# Substitutions in a nanobody against a TfoX/Sxy family protein

The surface this nanobody covers is made mostly of strands and loops, where aromatic side chains and methionines lie among several arginines. It belongs to the target, a TfoX/Sxy family protein from Pseudomonadota. Structures and changes in binding are all computed here, and none is measured.

Target sequence: MANSLAGEVAYTLRGLGDVEVRRFFAGSSLRLGGVQFAFVMKGVLYLRVNDLTRGKFEDAGCKPFSYAGGDRKMTVASYYEAPADVMEDPSMLRRWVRDAHRAAIQAKSAGRRGWQRRAKRT

Starting nanobody: QVQLQESGGGTVQPGGSLKLSCSAAPEFFRRLKVMGWFRQAPGQEREFVAGIALSSGSTYYADSVKGRFTISRDNAMNAVYLQMNSVKAEDTAVYYCAASYLEFLTDEEEFYPYWGQGTQVTVSS

Backbone model:
Amino acid sequence: MANSLAGEVAYTLRGLGDVEVRRFFAGSSLRLGGVQFAFVMKGVLYLRVNDLTRGKFEDAGCKPFSYAGGDRKMTVASYYEAPADVMEDPSMLRRWVRDAHRAAIQAKSAGRRGWQRRAKRT
Amino acid sequence: QVQLQESGGGTVQPGGSLKLSCSAAPEFFRRLKVMGWFRQAPGQEREFVAGIALSSGSTYYADSVKGRFTISRDNAMNAVYLQMNSVKAEDTAVYYCAASYLEFLTDEEEFYPYWGQGTQVTVSS
Repeated sequence: MANSLAGEVAYTLRGLGDVEVRRFFAGSSLRLGGVQFAFVMKGVLYLRVNDLTRGKFEDAGCKPFSYAGGDRKMTVASYYEAPADVMEDPSMLRRWVRDAHRAAIQAKSAGRRGWQRRAKRT
Repeated sequence: QVQLQESGGGTVQPGGSLKLSCSAAPEFFRRLKVMGWFRQAPGQEREFVAGIALSSGSTYYADSVKGRFTISRDNAMNAVYLQMNSVKAEDTAVYYCAASYLEFLTDEEEFYPYWGQGTQVTVSS
């Protein structure tokens, strides 16, 4: 049986609830309650961040997800690499995932408010 | 510079059909890896509708539109389409075309850096 990083992470997180892994063309999404809190791409776990949590990722030397978009680097600044020590400690991983899930839920609320403001102004 | 142009929006009766198009300049289209459609109804968050990987033709649909909507591509015309069948009042929304150079067919809008201006679809009797 091939073990994927997404599957191994979901197994480690089984105590948090019904962690769903959705496989897409180039990566895997990890979800709780229908909300993506993380994804895996090219063997790296990326966790959702917000303004409250981004600093701890940066302090750990982690970078946001980025990819080559034509002539330039494209960055998805709402997702950062999970630190190696977090990946190796199930208790830390669960705590960081809880923060990521909260950040993902909060982003949905902020996105709704932002959409309403832009729609009102147009 | 880079533009996505939607067309085909309008008014349609419940149970009817409508086809949306999204086109791009050839140089831009050649570099794209995925394209998709999102929609936003008044007072609601923008939601994913359907997406397609341009090289393979693999598709992904939101549960709310499976079996009713079909996304397709025409790489020779530098375009993707959304065939909307059996439309319902809940399908009333502004539909946005979105695109990315990342080969990750996902329903999260922030992975799509390129967006059209949107086209209104209204389902009314």

Numbering is sequential along each chain and follows no antibody scheme. The binder's CDR3 supplies most of the starting contacts. Each step is compared with the reference, the best design so far.

## Step 1: Phenylalanine at 101, histidine at 111

Binding verdict for phenylalanine in place of Tyr101 and histidine in place of Phe111: predicted to be much worse. In the reference, these CDR3 residues touch different patches: Tyr101 meets target Gly69 and Gly70, and Phe111 meets target Phe39, Phe65, Val76 and Tyr79. The variant has no reliable pose. Polar histidine may suit that hydrophobic patch poorly, but the lost tyrosine hydroxyl could also matter.

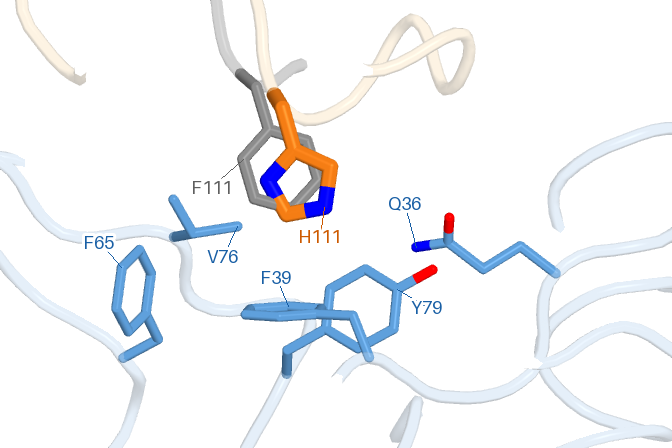
Histidine (new, orange) in place of binder Phe111 (old, gray), with target Phe39, Phe65, Val76 and Tyr79 (blue). These views use one predicted model apiece and draw its polar contacts as dashes; the description keeps to bonds found in a majority of the models.

## Step 2: Alanine at 103

The mutant with alanine in place of Glu103 shows diminished predicted binding. Like glutamate, alanine rests against target Phe25, and it adds a backbone hydrogen bond to target Ala26. These contacts do not explain the loss.

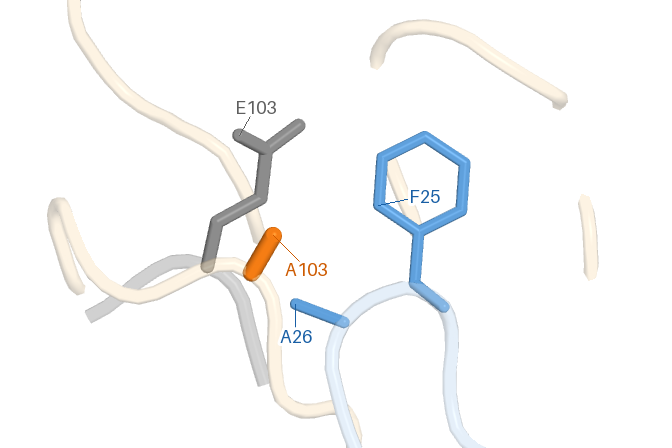
Alanine in place of binder Glu103, with target Phe25 and Ala26.

## Step 3: Glutamine at 103, glutamate at 107

The computed outcome of glutamine in place of Glu103 and glutamate in place of Asp107 is a loss. Gln103 trades contact with target Phe25 for the backbone bond to Ala26, while binder Ala53 and Ser58 now meet Phe25. The longer Glu107 keeps the salt bridge to target Arg31 and also reaches Arg22. Added contacts evidently need not make a better design.

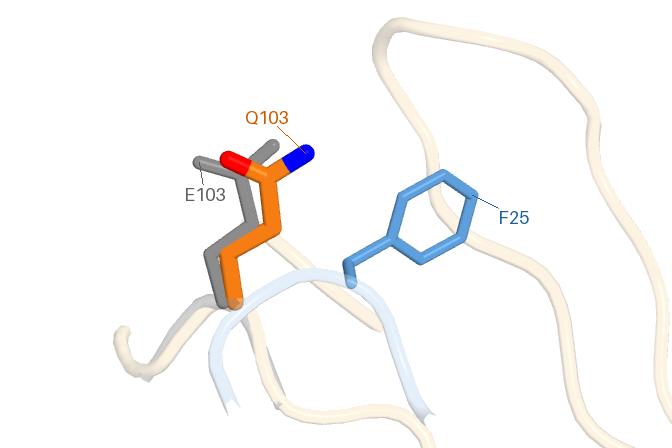
Glutamine in place of binder Glu103, with target Phe25.

## Step 4: Methionine at 103, histidine at 108

Evaluated: methionine in place of Glu103 and histidine in place of Glu108. Predicted verdict: a large loss. Reference Glu108, in CDR3, forms hydrogen bonds to target Gln36 and Tyr79 and a salt bridge to Arg48. Histidine lacks the negative charge, which may be why no dependable complex emerges, though methionine's share beside target Phe25 is unknown.

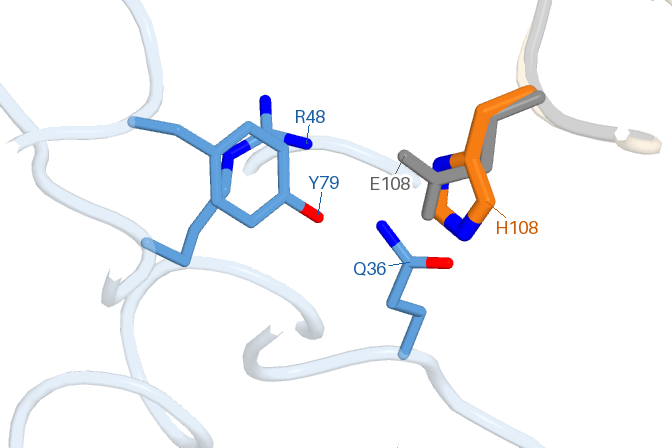
Histidine in place of binder Glu108, with target Gln36, Arg48 and Tyr79.

## Step 5: Proline at 103, serine at 106

With proline in place of Glu103 and serine in place of Thr106, modelled binding improves. Pro103 keeps the contact with target Phe25, adds one with Ala26 and makes the backbone bond to it. Ser106 grazes target Phe24, where threonine had no steady contact. Binder Val34 and Ala53 now meet Phe25, and Leu105 forms a backbone hydrogen bond with Phe24.

Proline's ring may hold CDR3 in a suitable shape, but neither substitution is tested alone. The pair enters the reference.

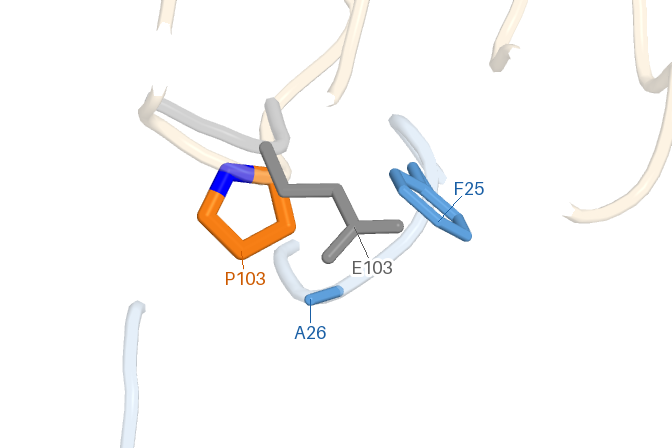
Proline in place of binder Glu103, with target Phe25 and Ala26.

## Step 6: Valine at 104, tyrosine at 105

The mutant with valine in place of Phe104 and tyrosine in place of Leu105 has sharply diminished predicted binding. Reference Phe104 lies against target Phe24, Gly27, Ser28, Phe39 and Met41, with Leu105 also on Phe24. The variant cannot be placed with confidence. Valine may underfill the site, tyrosine may crowd it, or both.

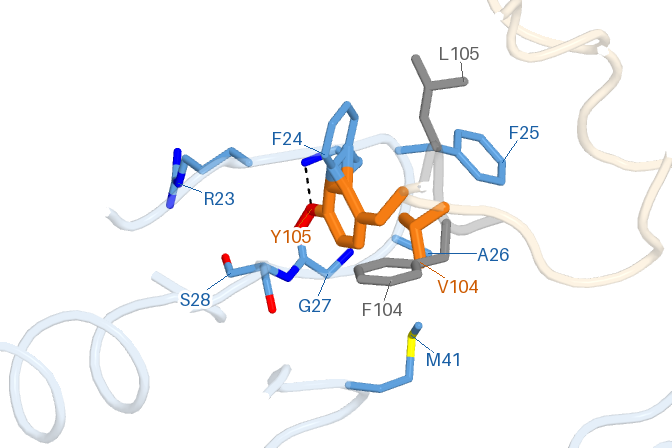
Valine and tyrosine in place of binder Phe104 and Leu105, with target Phe24, Gly27, Ser28 and Met41.

## Step 7: Phenylalanine at 103

The outcome of phenylalanine in place of Pro103 is a loss in predicted binding. It retains the target Phe25 contact and the backbone bond, but no longer nestles against Ala26. Nearby, binder Leu105 shifts its packing from Phe24 to Phe25, and Ser58 meets Phe25 as Val34 leaves it. Binder Phe104 also loses target Ser28. Proline's compact, constrained shape seems to fit better than an aromatic ring.

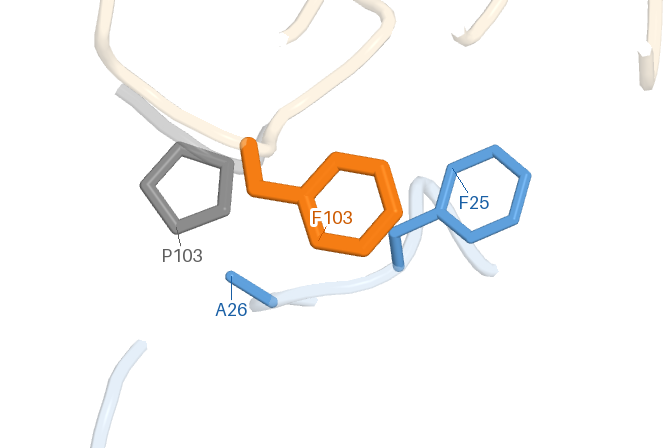
Phenylalanine in place of binder Pro103, with target Phe25 and Ala26.

## Step 8: Tyrosine at 34, asparagine at 103

Evaluated: tyrosine in place of Val34 and asparagine in place of Pro103. Verdict: a large computed loss. Val34, in CDR1, and Pro103 both touch target Phe25 in the reference, whereas the variant finds no trustworthy pose. Extra bulk at 34 or a looser loop at 103 could be responsible.

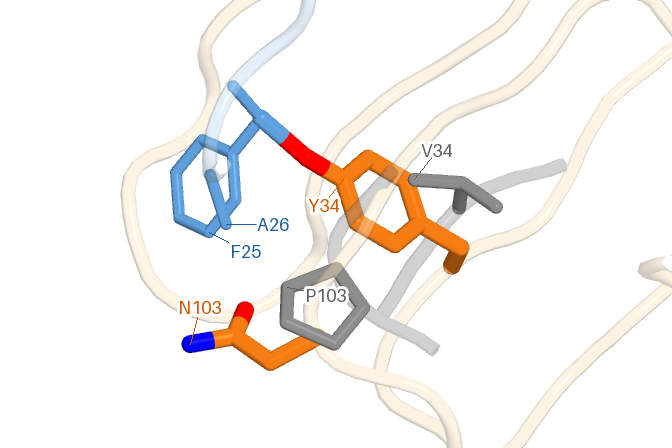
Tyrosine and asparagine in place of binder Val34 and Pro103, with target Phe25 and Ala26.

## Step 9: Isoleucine at 105

Predicted binding is much worse with isoleucine in place of Leu105. The backbone bond to target Phe24 survives, but the side chain moves from Phe24 to Phe25. Binder Val34 loses Phe25, while Glu108 gains packing with target Tyr79. Isoleucine branches closer to the backbone and may fit less well, although these shifts hardly account for so large a drop.

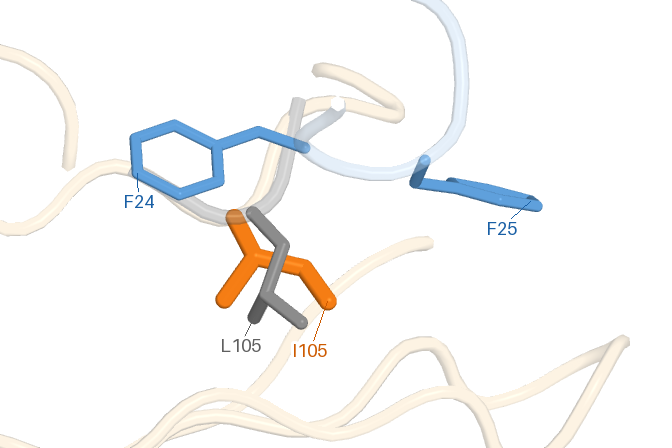
Isoleucine in place of binder Leu105, with target Phe24 and Phe25.

## Step 10: Asparagine at 111

For the mutant with asparagine in place of Phe111, expected binding is greatly diminished. Phenylalanine covers target Phe39, Val76 and Tyr79 in the reference, and the small polar amide yields no convincing complex. This patch probably needs a large hydrophobic partner, consistent with step 1.

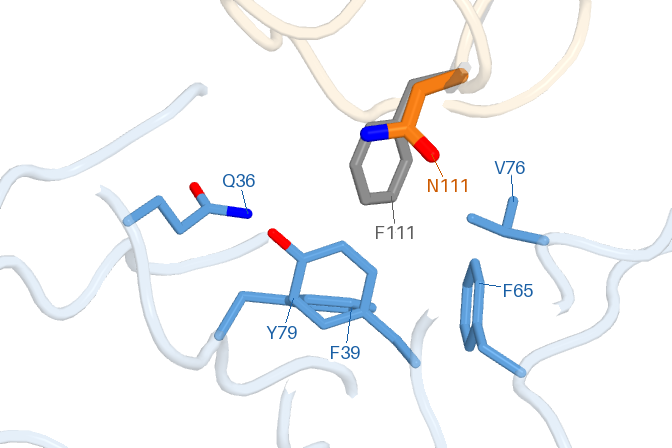
Asparagine in place of binder Phe111, laid onto the earlier design's pose, with target Phe39, Phe65, Val76 and Tyr79.

## Step 11: Isoleucine at 102

The modelled outcome of isoleucine in place of Leu102 is an improvement. This CDR3 position keeps target Phe65 and Tyr67 and exchanges Met41 for Met74. Binder Pro103 gains Tyr67, while Val34 loses Phe25 and Tyr101 loses Gly70. Size and hydrophobicity are unchanged, so shape is the likely cause. Ile102 joins the reference.

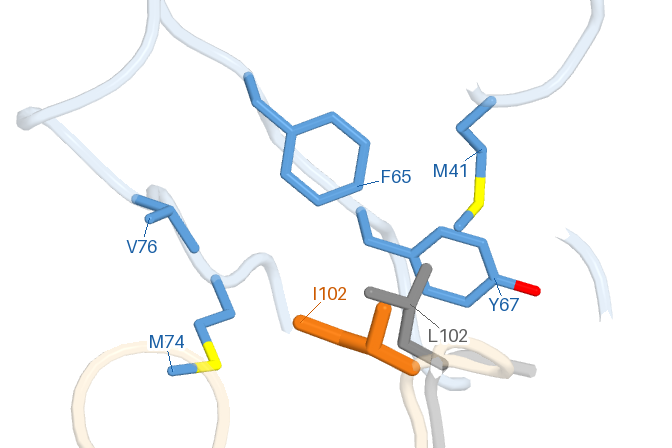
Isoleucine in place of binder Leu102, with target Met41, Phe65, Tyr67 and Met74.

## Step 12: Alanine at 33

Evaluated: alanine in place of Lys33. Predicted verdict: neutral. Either residue at this CDR1 position only brushes target Phe25, suggesting that lysine's length and charge contribute little. The reference keeps Lys33.

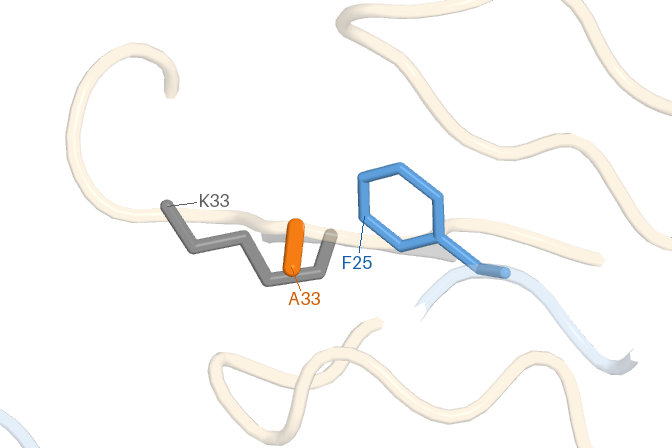
Alanine in place of binder Lys33, with target Phe25.

## Step 13: Lysine at 106

Binding verdict for lysine in place of Ser106: far worse in the model. Serine has only a glancing contact with target Phe24, yet lysine leaves the pose unresolved. A long cationic side chain may lack room here, or disturb the neighboring salt bridges to target arginines.

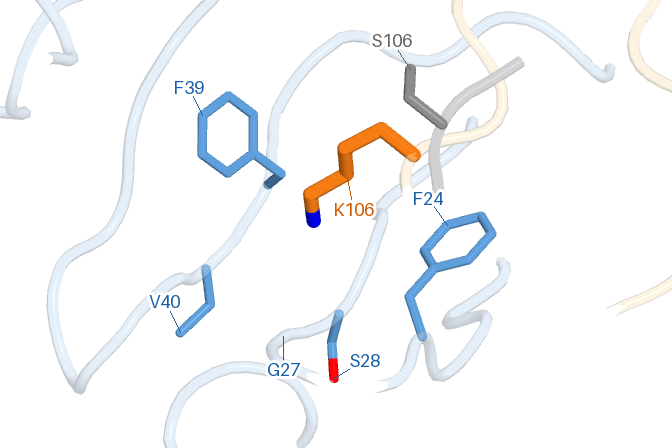
Lysine in place of binder Ser106, with target Phe24, Gly27, Ser28 and Phe39.

## Step 14: Leucine at 104

The mutant with leucine in place of Phe104 has strongly diminished predicted binding. The reference ring sits among target Phe24, Gly27, Ser28, Ser29, Phe39 and Met41, while leucine gives no credible pose. Hydrophobicity alone appears insufficient, and the site probably needs a broad, flat ring, in keeping with step 6.

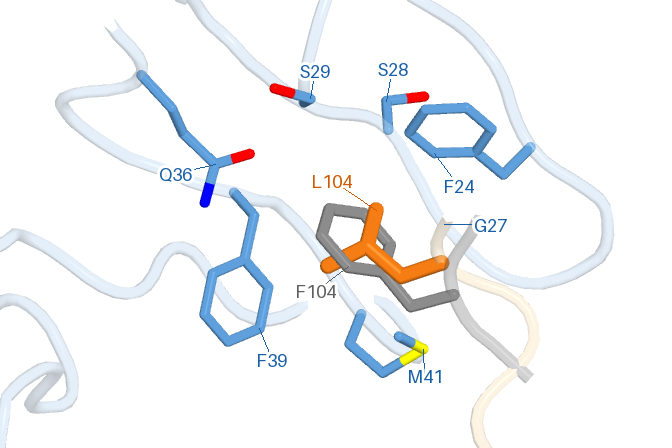
Leucine in place of binder Phe104, with target Phe24, Gly27, Ser28, Ser29, Phe39 and Met41.

## Step 15: Alanine at 33, valine at 60

The outcome of alanine in place of Lys33 and valine in place of Tyr60 is a predicted improvement. Ala33 again just skims target Phe25. In CDR2, Val60 keeps tyrosine's contact with target Phe24 but gives up its hydrogen bond and packing with Arg22. Binder framework residue Asp63 now forms a salt bridge with that arginine.

Since Ala33 alone is neutral on the same reference, valine is the likelier contributor, perhaps by making room for the charge pair. Both substitutions are kept.

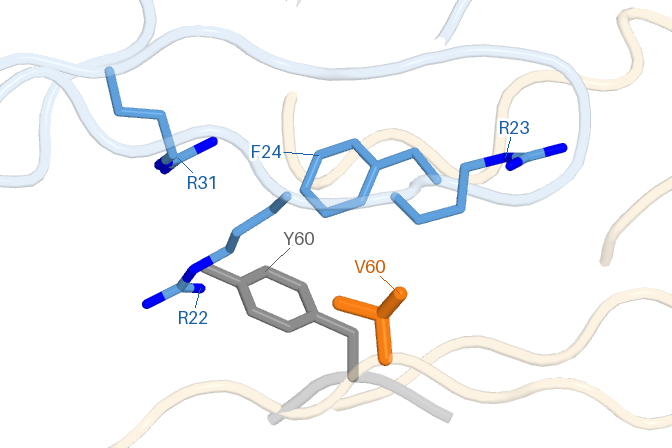
Valine in place of binder Tyr60, with target Arg22, Phe24 and Arg31.

## The final design

The best design carries Ala33, Val60, Ile102, Pro103 and Ser106. Its modelled interface is confident, and it is predicted to bind far better than the start.

Final nanobody: QVQLQESGGGTVQPGGSLKLSCSAAPEFFRRLAVMGWFRQAPGQEREFVAGIALSSGSTVYADSVKGRFTISRDNAMNAVYLQMNSVKAEDTAVYYCAASYIPFLSDEEEFYPYWGQGTQVTVSS

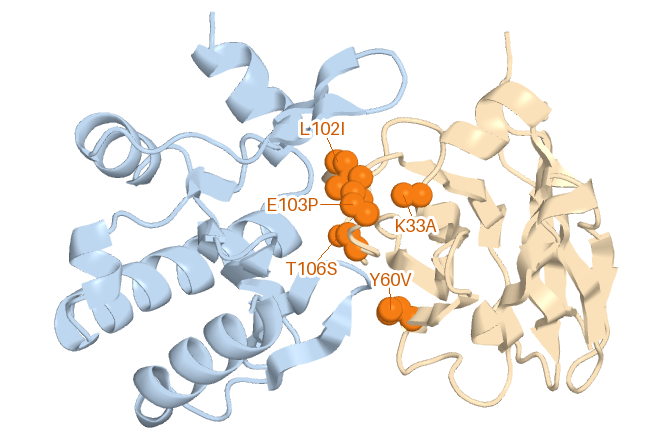
The final complex, with the target pale blue, the binder pale orange and side chains that differ from the start as orange spheres.

## What the target wants

The predictions favor a hydrophobic CDR3 core. Binder Phe104 covers target Phe24, Phe39 and Met41, and Phe111 covers target Phe39, Phe65, Val76 and Tyr79, so both are best kept large and aromatic. Between the leucine isomers, isoleucine is preferred at 102, against target Phe65, Tyr67 and Met74, and leucine at 105, against target Phe24. Compact proline suits 103, where it and Leu105 make backbone bonds to target Ala26 and Phe24.

Around this core, the models pair acids with target arginines: binder Asp63 with Arg22, Asp107 with Arg31 and Glu108 with Arg48. No step tests these pairings in isolation. A small side chain appears to suit binder position 106, a modest hydrophobic one suits 60, and 33 tolerates alanine.

The predictions argue against leucine at 104, a small polar residue at 111, phenylalanine at 103, isoleucine at 105 and lysine at 106. They also caution against judging a design by added contacts alone.